# Mutational analysis of a nanobody designed against a DsrE/DsrF/DsrH-like protein

The target is a DsrE/DsrF/DsrH-like protein from Actinomycetota.

Target sequence: MPRKHLVFFTAADPRTDPGPTWSAYHFAEVAARAGLDAEVRLAGDAVRVAQPDGIADDDRGKELRAKVEAAAGGPFLVSL

Starting nanobody, numbered sequentially along the chain: EVQLVESGGGLVQAGGSLRLSCVASGITVSKSKMAWYRQPPGNERDWVATIRSDKTYYADSVKGRFTVSRDNAKNTLYLQMNSLEPEDTATYYCWDITNRIWGQGTLVTVSS

The two are predicted to dock like this:
Amino acid sequence: MPRKHLVFFTAADPRTDPGPTWSAYHFAEVAARAGLDAEVRLAGDAVRVAQPDGIADDDRGKELRAKVEAAAGGPFLVSL
Amino acid sequence: EVQLVESGGGLVQAGGSLRLSCVASGITVSKSKMAWYRQPPGNERDWVATIRSDKTYYADSVKGRFTVSRDNAKNTLYLQMNSLEPEDTATYYCWDITNRIWGQGTLVTVSS
Repeated sequence: MPRKHLVFFTAADPRTDPGPTWSAYHFAEVAARAGLDAEVRLAGDAVRVAQPDGIADDDRGKELRAKVEAAAGGPFLVSL
Repeated sequence: EVQLVESGGGLVQAGGSLRLSCVASGITVSKSKMAWYRQPPGNERDWVATIRSDKTYYADSVKGRFTVSRDNAKNTLYLQMNSLEPEDTATYYCWDITNRIWGQGTLVTVSS
């Protein structure tokens, strides 16, 4: 096994508490850009990031939405 | 059995161009999220570019100079590197993010 697989897990509801999900995406991005094998694992209420209104509309939610959109180009996976 | 094999590395003078290839077997390149990374001598591996569904994304240090593409008929990923600088000297790896497979790497040396 040439590399450790780093999984950044979140189950927090992004509508009511976007912080933990933001952190999972952020740290996965940082790790992956540094050449590590990173992945975001969404469980429980965190799967709501994929829903049209699943992320809060406040400033923290806007930051999370930007992270989620940027993940399309990030060298890491997002899984459920 | 899944394999990624990089080739096309070599010695090139600053300002020059080089095209790297990553030939895949056991997976379909067009269905994977793929990336190029590089590891400069004595340094950590750095992300270079990502491709998924014909969209491409680049690190700031290579944007405008490097282009990722693929040839689906040959199941091959390419990295076209133009305007090469000595700082681009590194071992270049292709990475299948979807299947979590690394290639063996190909060395690019850019001389001044």

All structures and outcomes come from a model's prediction and scoring of the interface, and none is confirmed by experiment.

## 1. I97Y, T98Y, R100K

Together, the CDR3 mutations I97Y, T98Y and R100K are predicted to destabilize the complex severely, so the starting design remains the baseline. There, Ile97 rests against target Pro75, Phe76 and Leu77, Thr98 grazes Leu77, and Arg100 forms a hydrogen bond with target His5 and a salt bridge with Asp37. The variant has no reliable placement, perhaps because tyrosine is too bulky at position 97.

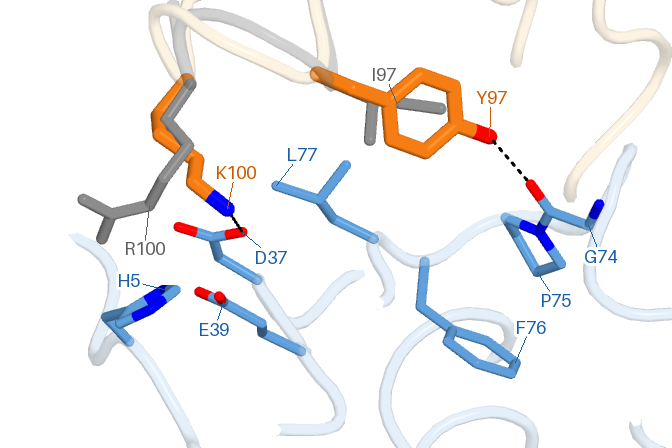
I97Y and R100K near target His5, Asp37 and Gly74 to Leu77, with old side chains gray, new ones orange and target residues blue. These views use one predicted model apiece and draw its polar contacts as dashes; some don't hold up in repeat predictions, and the text doesn't count them.

## 2. I97V, T98N

The CDR3 pair I97V and T98N is predicted to boost binding and becomes the baseline. Val97, one carbon smaller than isoleucine, still meets target Pro75, Phe76 and Leu77, while Asn98 stays peripheral. Binder Arg100 gains packing against target Asp37. The loop may fit more closely, but neither mutation can be credited alone.

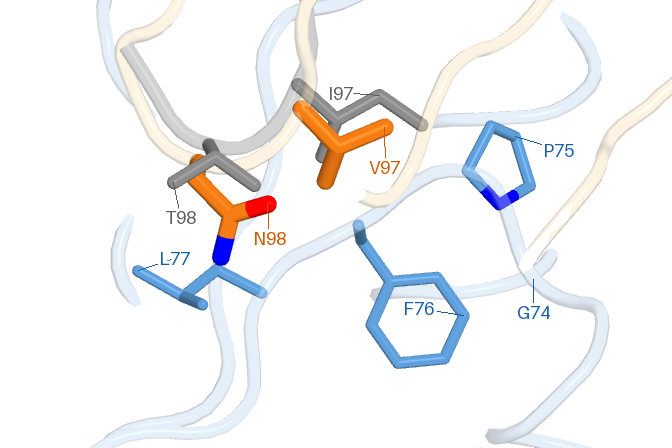
I97V and T98N beside target Gly74, Pro75, Phe76 and Leu77.

## 3. K33I, Y57T

With K33I in CDR1 and Y57T in CDR2, the nanobody is far less likely to bind, by the model. In the baseline, Lys33 hydrogen-bonds to the backbone of target Ala71, Ala72, Gly74 and Phe76, where a helix runs into a loop, and Tyr57 covers target Ala72 and Gly73. An ammonium group suits the carbonyls exposed at a helix end. Isoleucine cannot bond to them and threonine offers less surface than tyrosine, either of which could explain why no dependable pose emerges.

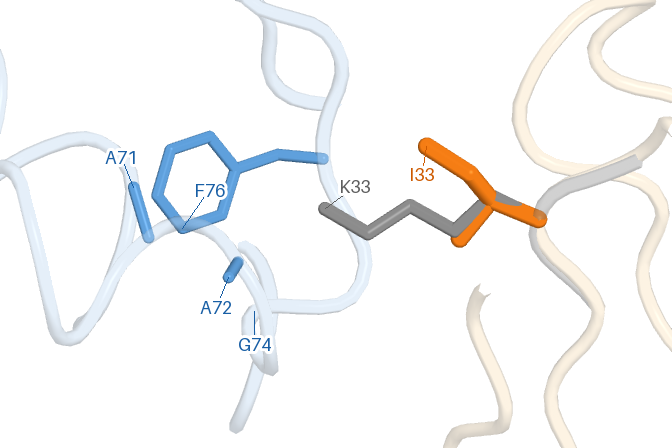
K33I laid onto the earlier design's pose, with target Ala71, Ala72, Gly74 and Phe76.

## 4. W95K

The single CDR3 mutation W95K is predicted to stabilize the complex and is carried forward. Trp95 merely lies against target Asp37, whereas Lys95 forms a salt bridge with it. Binder Arg100 gives up its own bridge to that aspartate, and framework Trp102 gains contact with target Gly35. The carboxylate apparently prefers a positive partner to an aromatic ring at position 95.

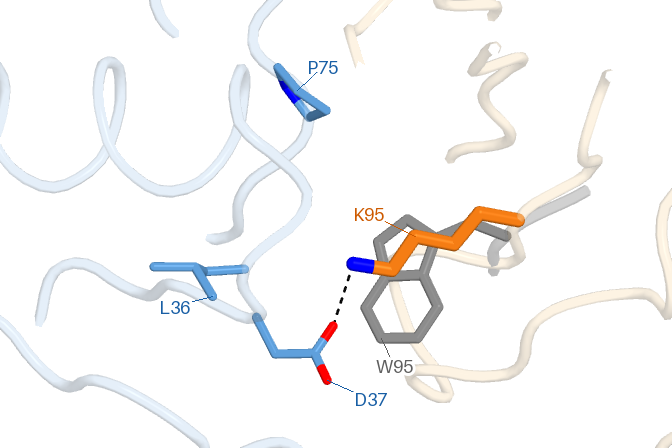
W95K with target Leu36, Asp37 and Pro75.

## 5. T50I, Y57L, N98D

The variant combining T50I and Y57L in CDR2 with N98D in CDR3 is far inferior by the score. Baseline Thr50 hydrogen-bonds to the backbone of target Gly73, which binder Tyr57 also contacts. The mutations remove that hydroxyl and ring and add a charge near target Leu77. The model cannot place the variant with confidence, leaving the cause unresolved.

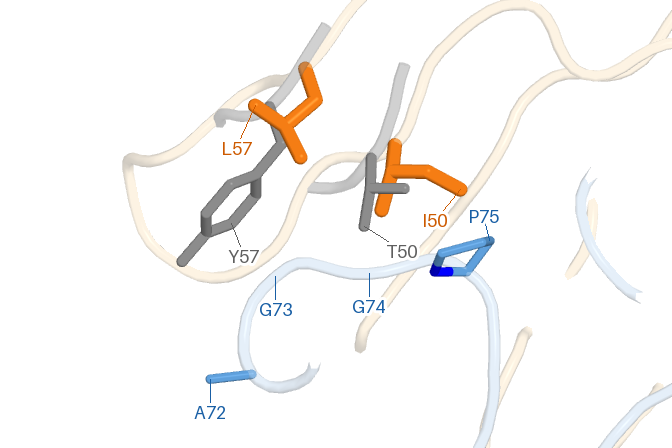
T50I and Y57L beside target Ala72 to Pro75.

## 6. K33R, Y57E, N98I

Introducing K33R, Y57E and N98I, one in each CDR, is predicted to diminish binding sharply. No trustworthy pose results. Arginine keeps the charge of Lys33, but its broad, flat tip may fit the target's helix end poorly. Replacing the Tyr57 ring over target Ala72 and Gly73 with a carboxylate could equally be responsible.

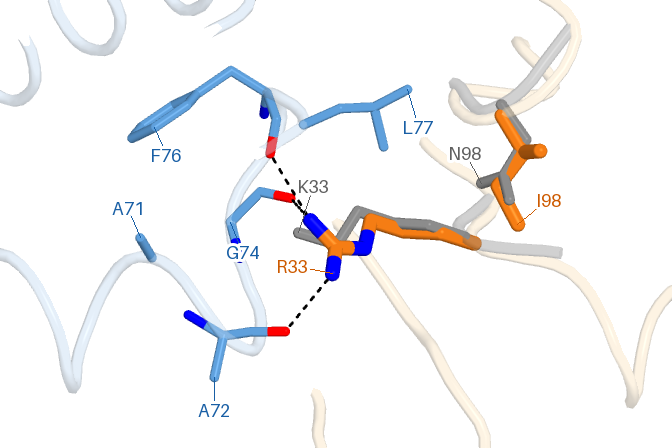
K33R and N98I with target Ala71, Ala72, Gly74, Phe76 and Leu77.

## 7. A35N, R100T

A35N in CDR1 with R100T in CDR3 is predicted to destabilize the complex greatly. Baseline Ala35 just brushes target Pro75, and Arg100 reaches target His5 and Asp37. Asparagine may crowd the first site and threonine fall short of the second, although the variant's placement is too uncertain to tell.

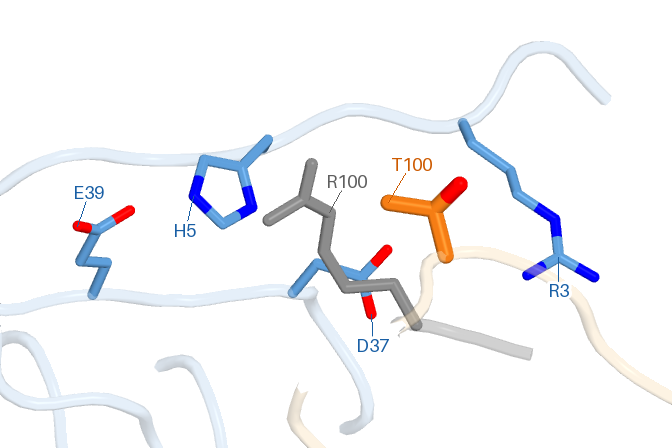
R100T near target Arg3, His5, Asp37 and Glu39.

## 8. S32V, T50V, R52Q

S32V in CDR1, together with T50V and R52Q in CDR2, is superior by the score, and all three enter the baseline. Val50 loses threonine's hydrogen bond to target Gly73 but packs against both Gly73 and Pro75, and binder Asn98 settles onto target Leu77. Before and after, position 32 lacks a steady contact and position 52 only skims target Ala72. Added nonpolar contact at position 50 is thus a plausible explanation, though it is not isolated.

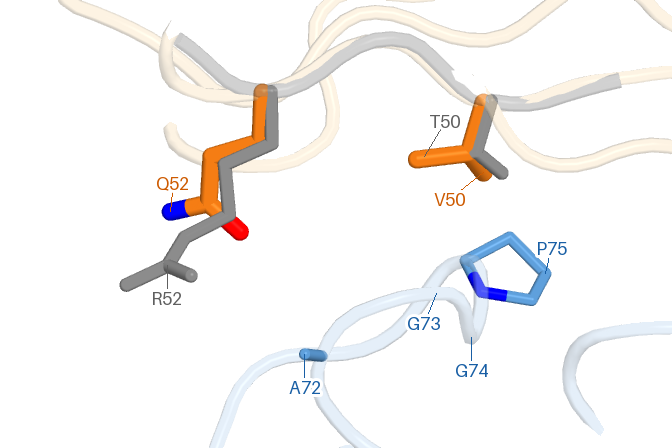
T50V and R52Q beside target Ala72 to Pro75.

## 9. A35N, V50I, V97H

The variant carrying A35N, V50I and V97H is much less likely to bind, by the model. All three baseline residues lie near target Pro75, and each replacement is larger. Crowding around the proline, or a polar histidine against a nonpolar stretch, may explain the lack of a credible pose.

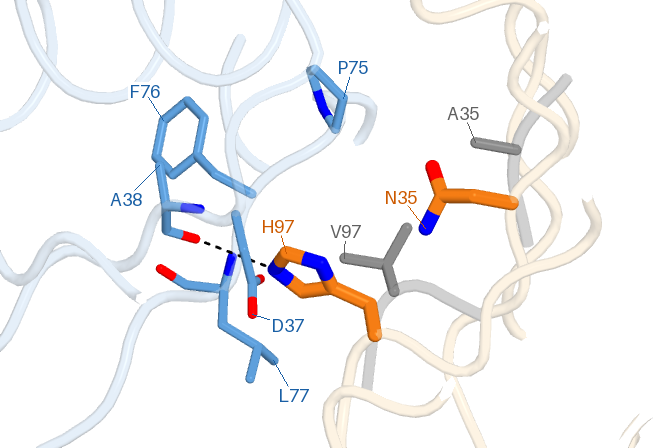
V97H and A35N with target Asp37, Ala38 and Pro75 to Leu77.

## 10. V50S, V97I, N98I

V50S, V97I and N98I are jointly predicted to diminish binding greatly. Ser50 hydrogen-bonds to the backbone of target Gly73 but loses valine's packing. Ile97 keeps the same partners, while Ile98 hardly reaches target Leu77. Framework Tyr37 loses contact with target Pro75, and framework Arg45 moves away from the like charge of target Arg3. The lost packing seems to outweigh both the new bond and the relieved repulsion.

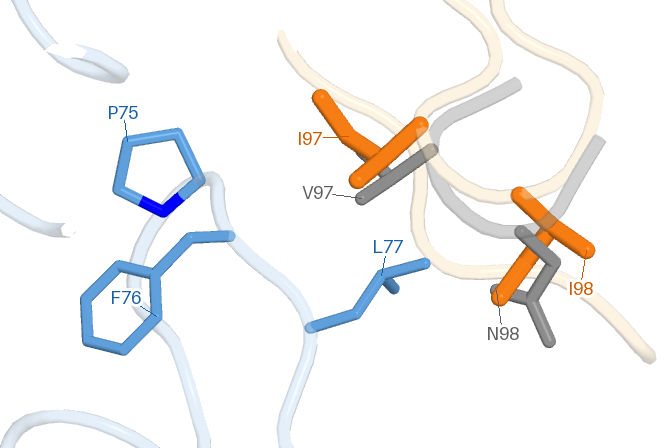
V97I and N98I beside target Pro75, Phe76 and Leu77.

## 11. Y57S, V97F

The pair Y57S and V97F scores as far inferior to the baseline. It removes the binder's ring from target Ala72 and Gly73 and adds one where Val97 fits against target Pro75 to Leu77. No reliable complex is modelled, consistent with too little bulk at one site, too much at the other, or both.

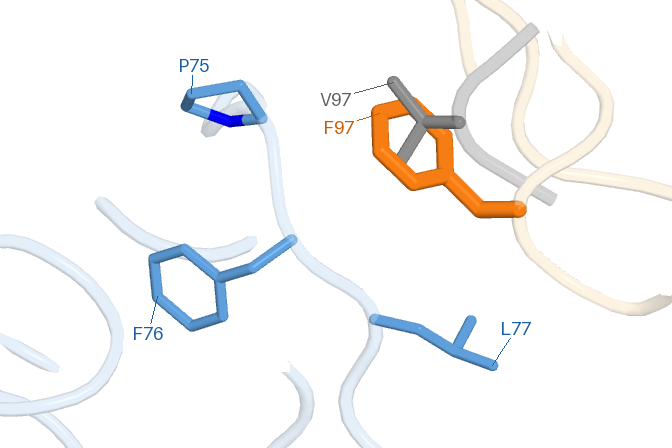
V97F with target Pro75, Phe76 and Leu77.

## 12. R100Q

R100Q in CDR3 leaves predicted binding essentially unchanged, so the baseline keeps arginine. Gln100 loses contact with target His5, stays against Asp37 and hydrogen-bonds to the backbone of Ala38. Binder Trp102 adds a hydrogen bond to target Asp37. With binder Lys95 supplying the salt bridge, the charge at position 100 appears dispensable.

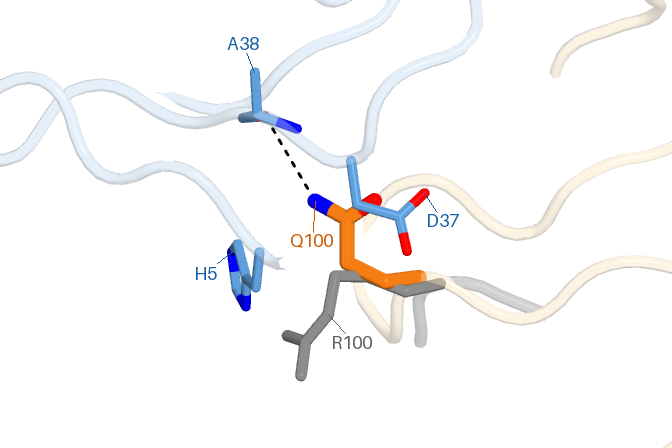
R100Q near target His5, Asp37 and Ala38.

## 13. V50T, D54G, K95W

The reversions V50T and K95W, with D54G in CDR2, are predicted to destabilize the complex. Thr50 regains its bond to target Gly73 but leaves Pro75, and position 54 has no steady contact either way. The salt bridge to target Asp37 passes from binder position 95 back to Arg100, and Trp102 loses target Gly35. The decline agrees with variants 4 and 8 without separating their contributions.

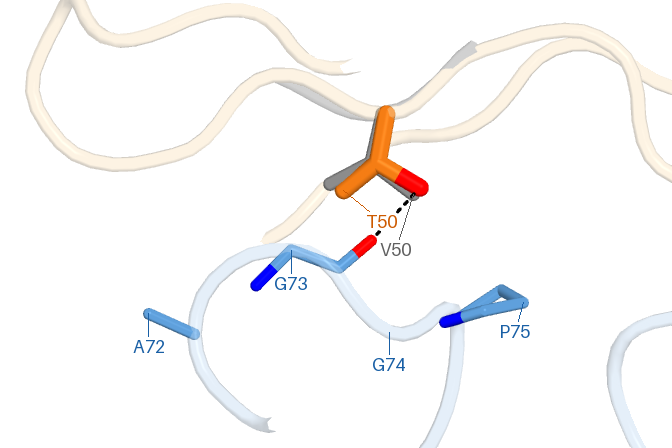
V50T beside target Ala72 to Pro75.

## 14. K33E, V50I, Q52R

By the model, K33E, V50I and Q52R make the nanobody far less likely to bind. Glutamate would be expected to repel the target carbonyls that accept hydrogen bonds from Lys33, and Ile50 may overfill the space beside target Gly73 and Pro75. Baseline Gln52 has only marginal contact. The variant yields no convincing pose to check these inferences against.

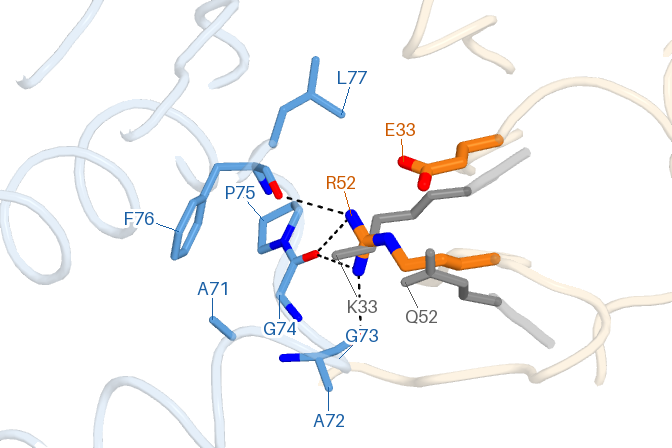
K33E and Q52R with target Ala71 to Leu77.

## 15. V97L

V97L alone is predicted to diminish binding and is not retained. Leu97 keeps target Pro75 but loses Phe76 and Leu77, although binder Lys95 gains a hydrogen bond to the backbone of target Gly35. Valine and isoleucine both reach all three residues, suggesting that branching close to the backbone matters here in addition to hydrophobicity.

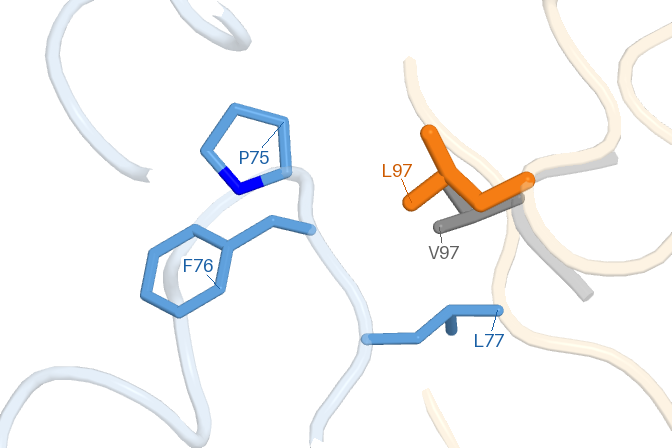
V97L beside target Pro75, Phe76 and Leu77.

## 16. K95V, N98F, R100S

The CDR3 mutations K95V, N98F and R100S are predicted to destabilize the complex severely. They remove both positive side chains beside target Asp37 and put a large ring where Asn98 meets target Leu77. Lost charge pairing is a reasonable explanation, but the variant cannot be positioned reliably.

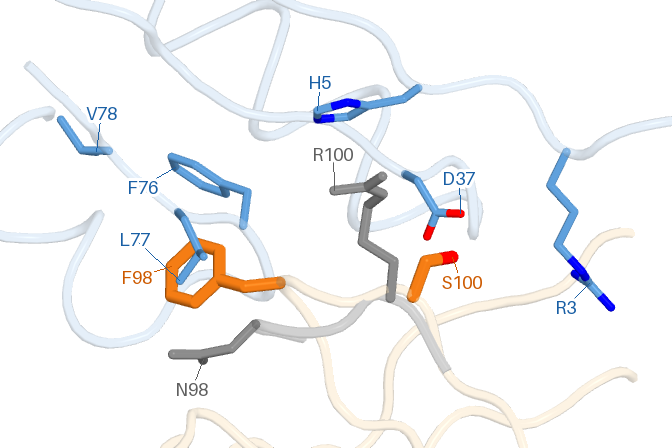
N98F and R100S laid onto the earlier design's pose, with target Arg3, His5, Asp37 and Phe76 to Val78.

## 17. K33Q, A35P, R100N

The combination of K33Q, A35P and R100N is far inferior by the score. Glutamine lacks the charge that Lys33 directs at the target backbone, proline may distort the binder's strand near target Pro75, and asparagine has less reach toward target His5 and Asp37. Without a dependable pose, these effects cannot be distinguished.

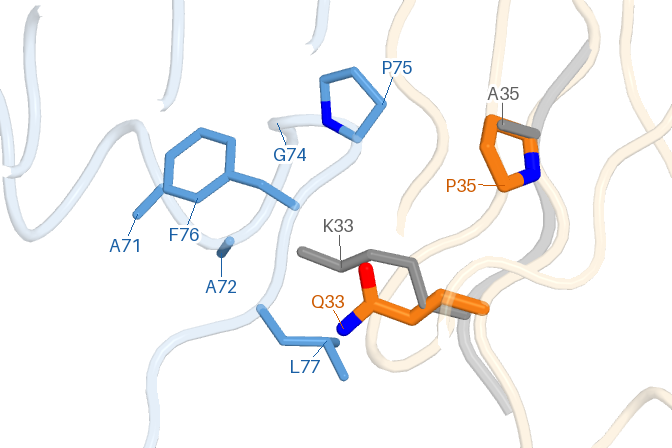
K33Q and A35P laid onto the earlier design's pose, with target Ala71, Ala72 and Gly74 to Leu77.

## Final design and predicted preferences

The best design is variant 8, which carries S32V, T50V, R52Q, W95K, I97V and T98N. It is far superior to the start by the score, and its interface is predicted with moderate confidence.

Final sequence: EVQLVESGGGLVQAGGSLRLSCVASGITVSKVKMAWYRQPPGNERDWVAVIQSDKTYYADSVKGRFTVSRDNAKNTLYLQMNSLEPEDTATYYCKDVNNRIWGQGTLVTVSS

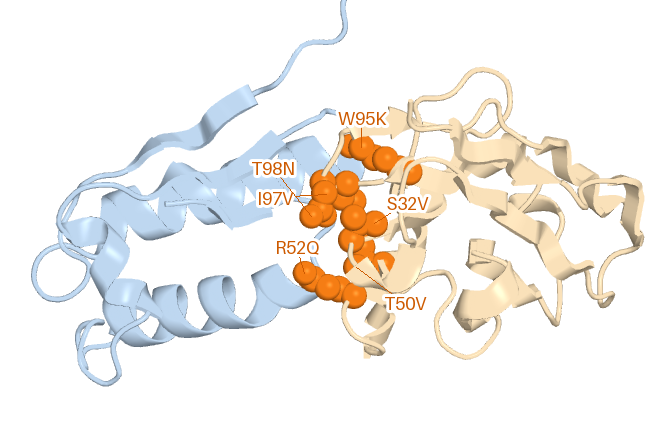
The final complex, with the target pale blue, the binder pale orange and side chains that differ from the start as orange spheres.

The predictions favor two lysines on the binder: Lys95 to pair with target Asp37, and Lys33 to bond to the backbone where the target's helix ends. Around target Pro75 they favor compact, nonpolar side chains, with valine at binder positions 50 and 97. Binder Tyr57 covers target Ala72 and Gly73, and position 100 accepts arginine or glutamine. Framework Tyr37 and Trp47, never varied, also contact target Pro75 and hydrogen-bond to the backbone of target Ala32 and Arg33, respectively.

The predictions disfavor tryptophan at binder position 95 and leucine at 97, each on the evidence of a single mutation. Less certainly, because the mutations occur only in combinations, they disfavor replacing Lys33 or Tyr57, enlarging Ala35, placing a ring at 97, or using serine or isoleucine at 50.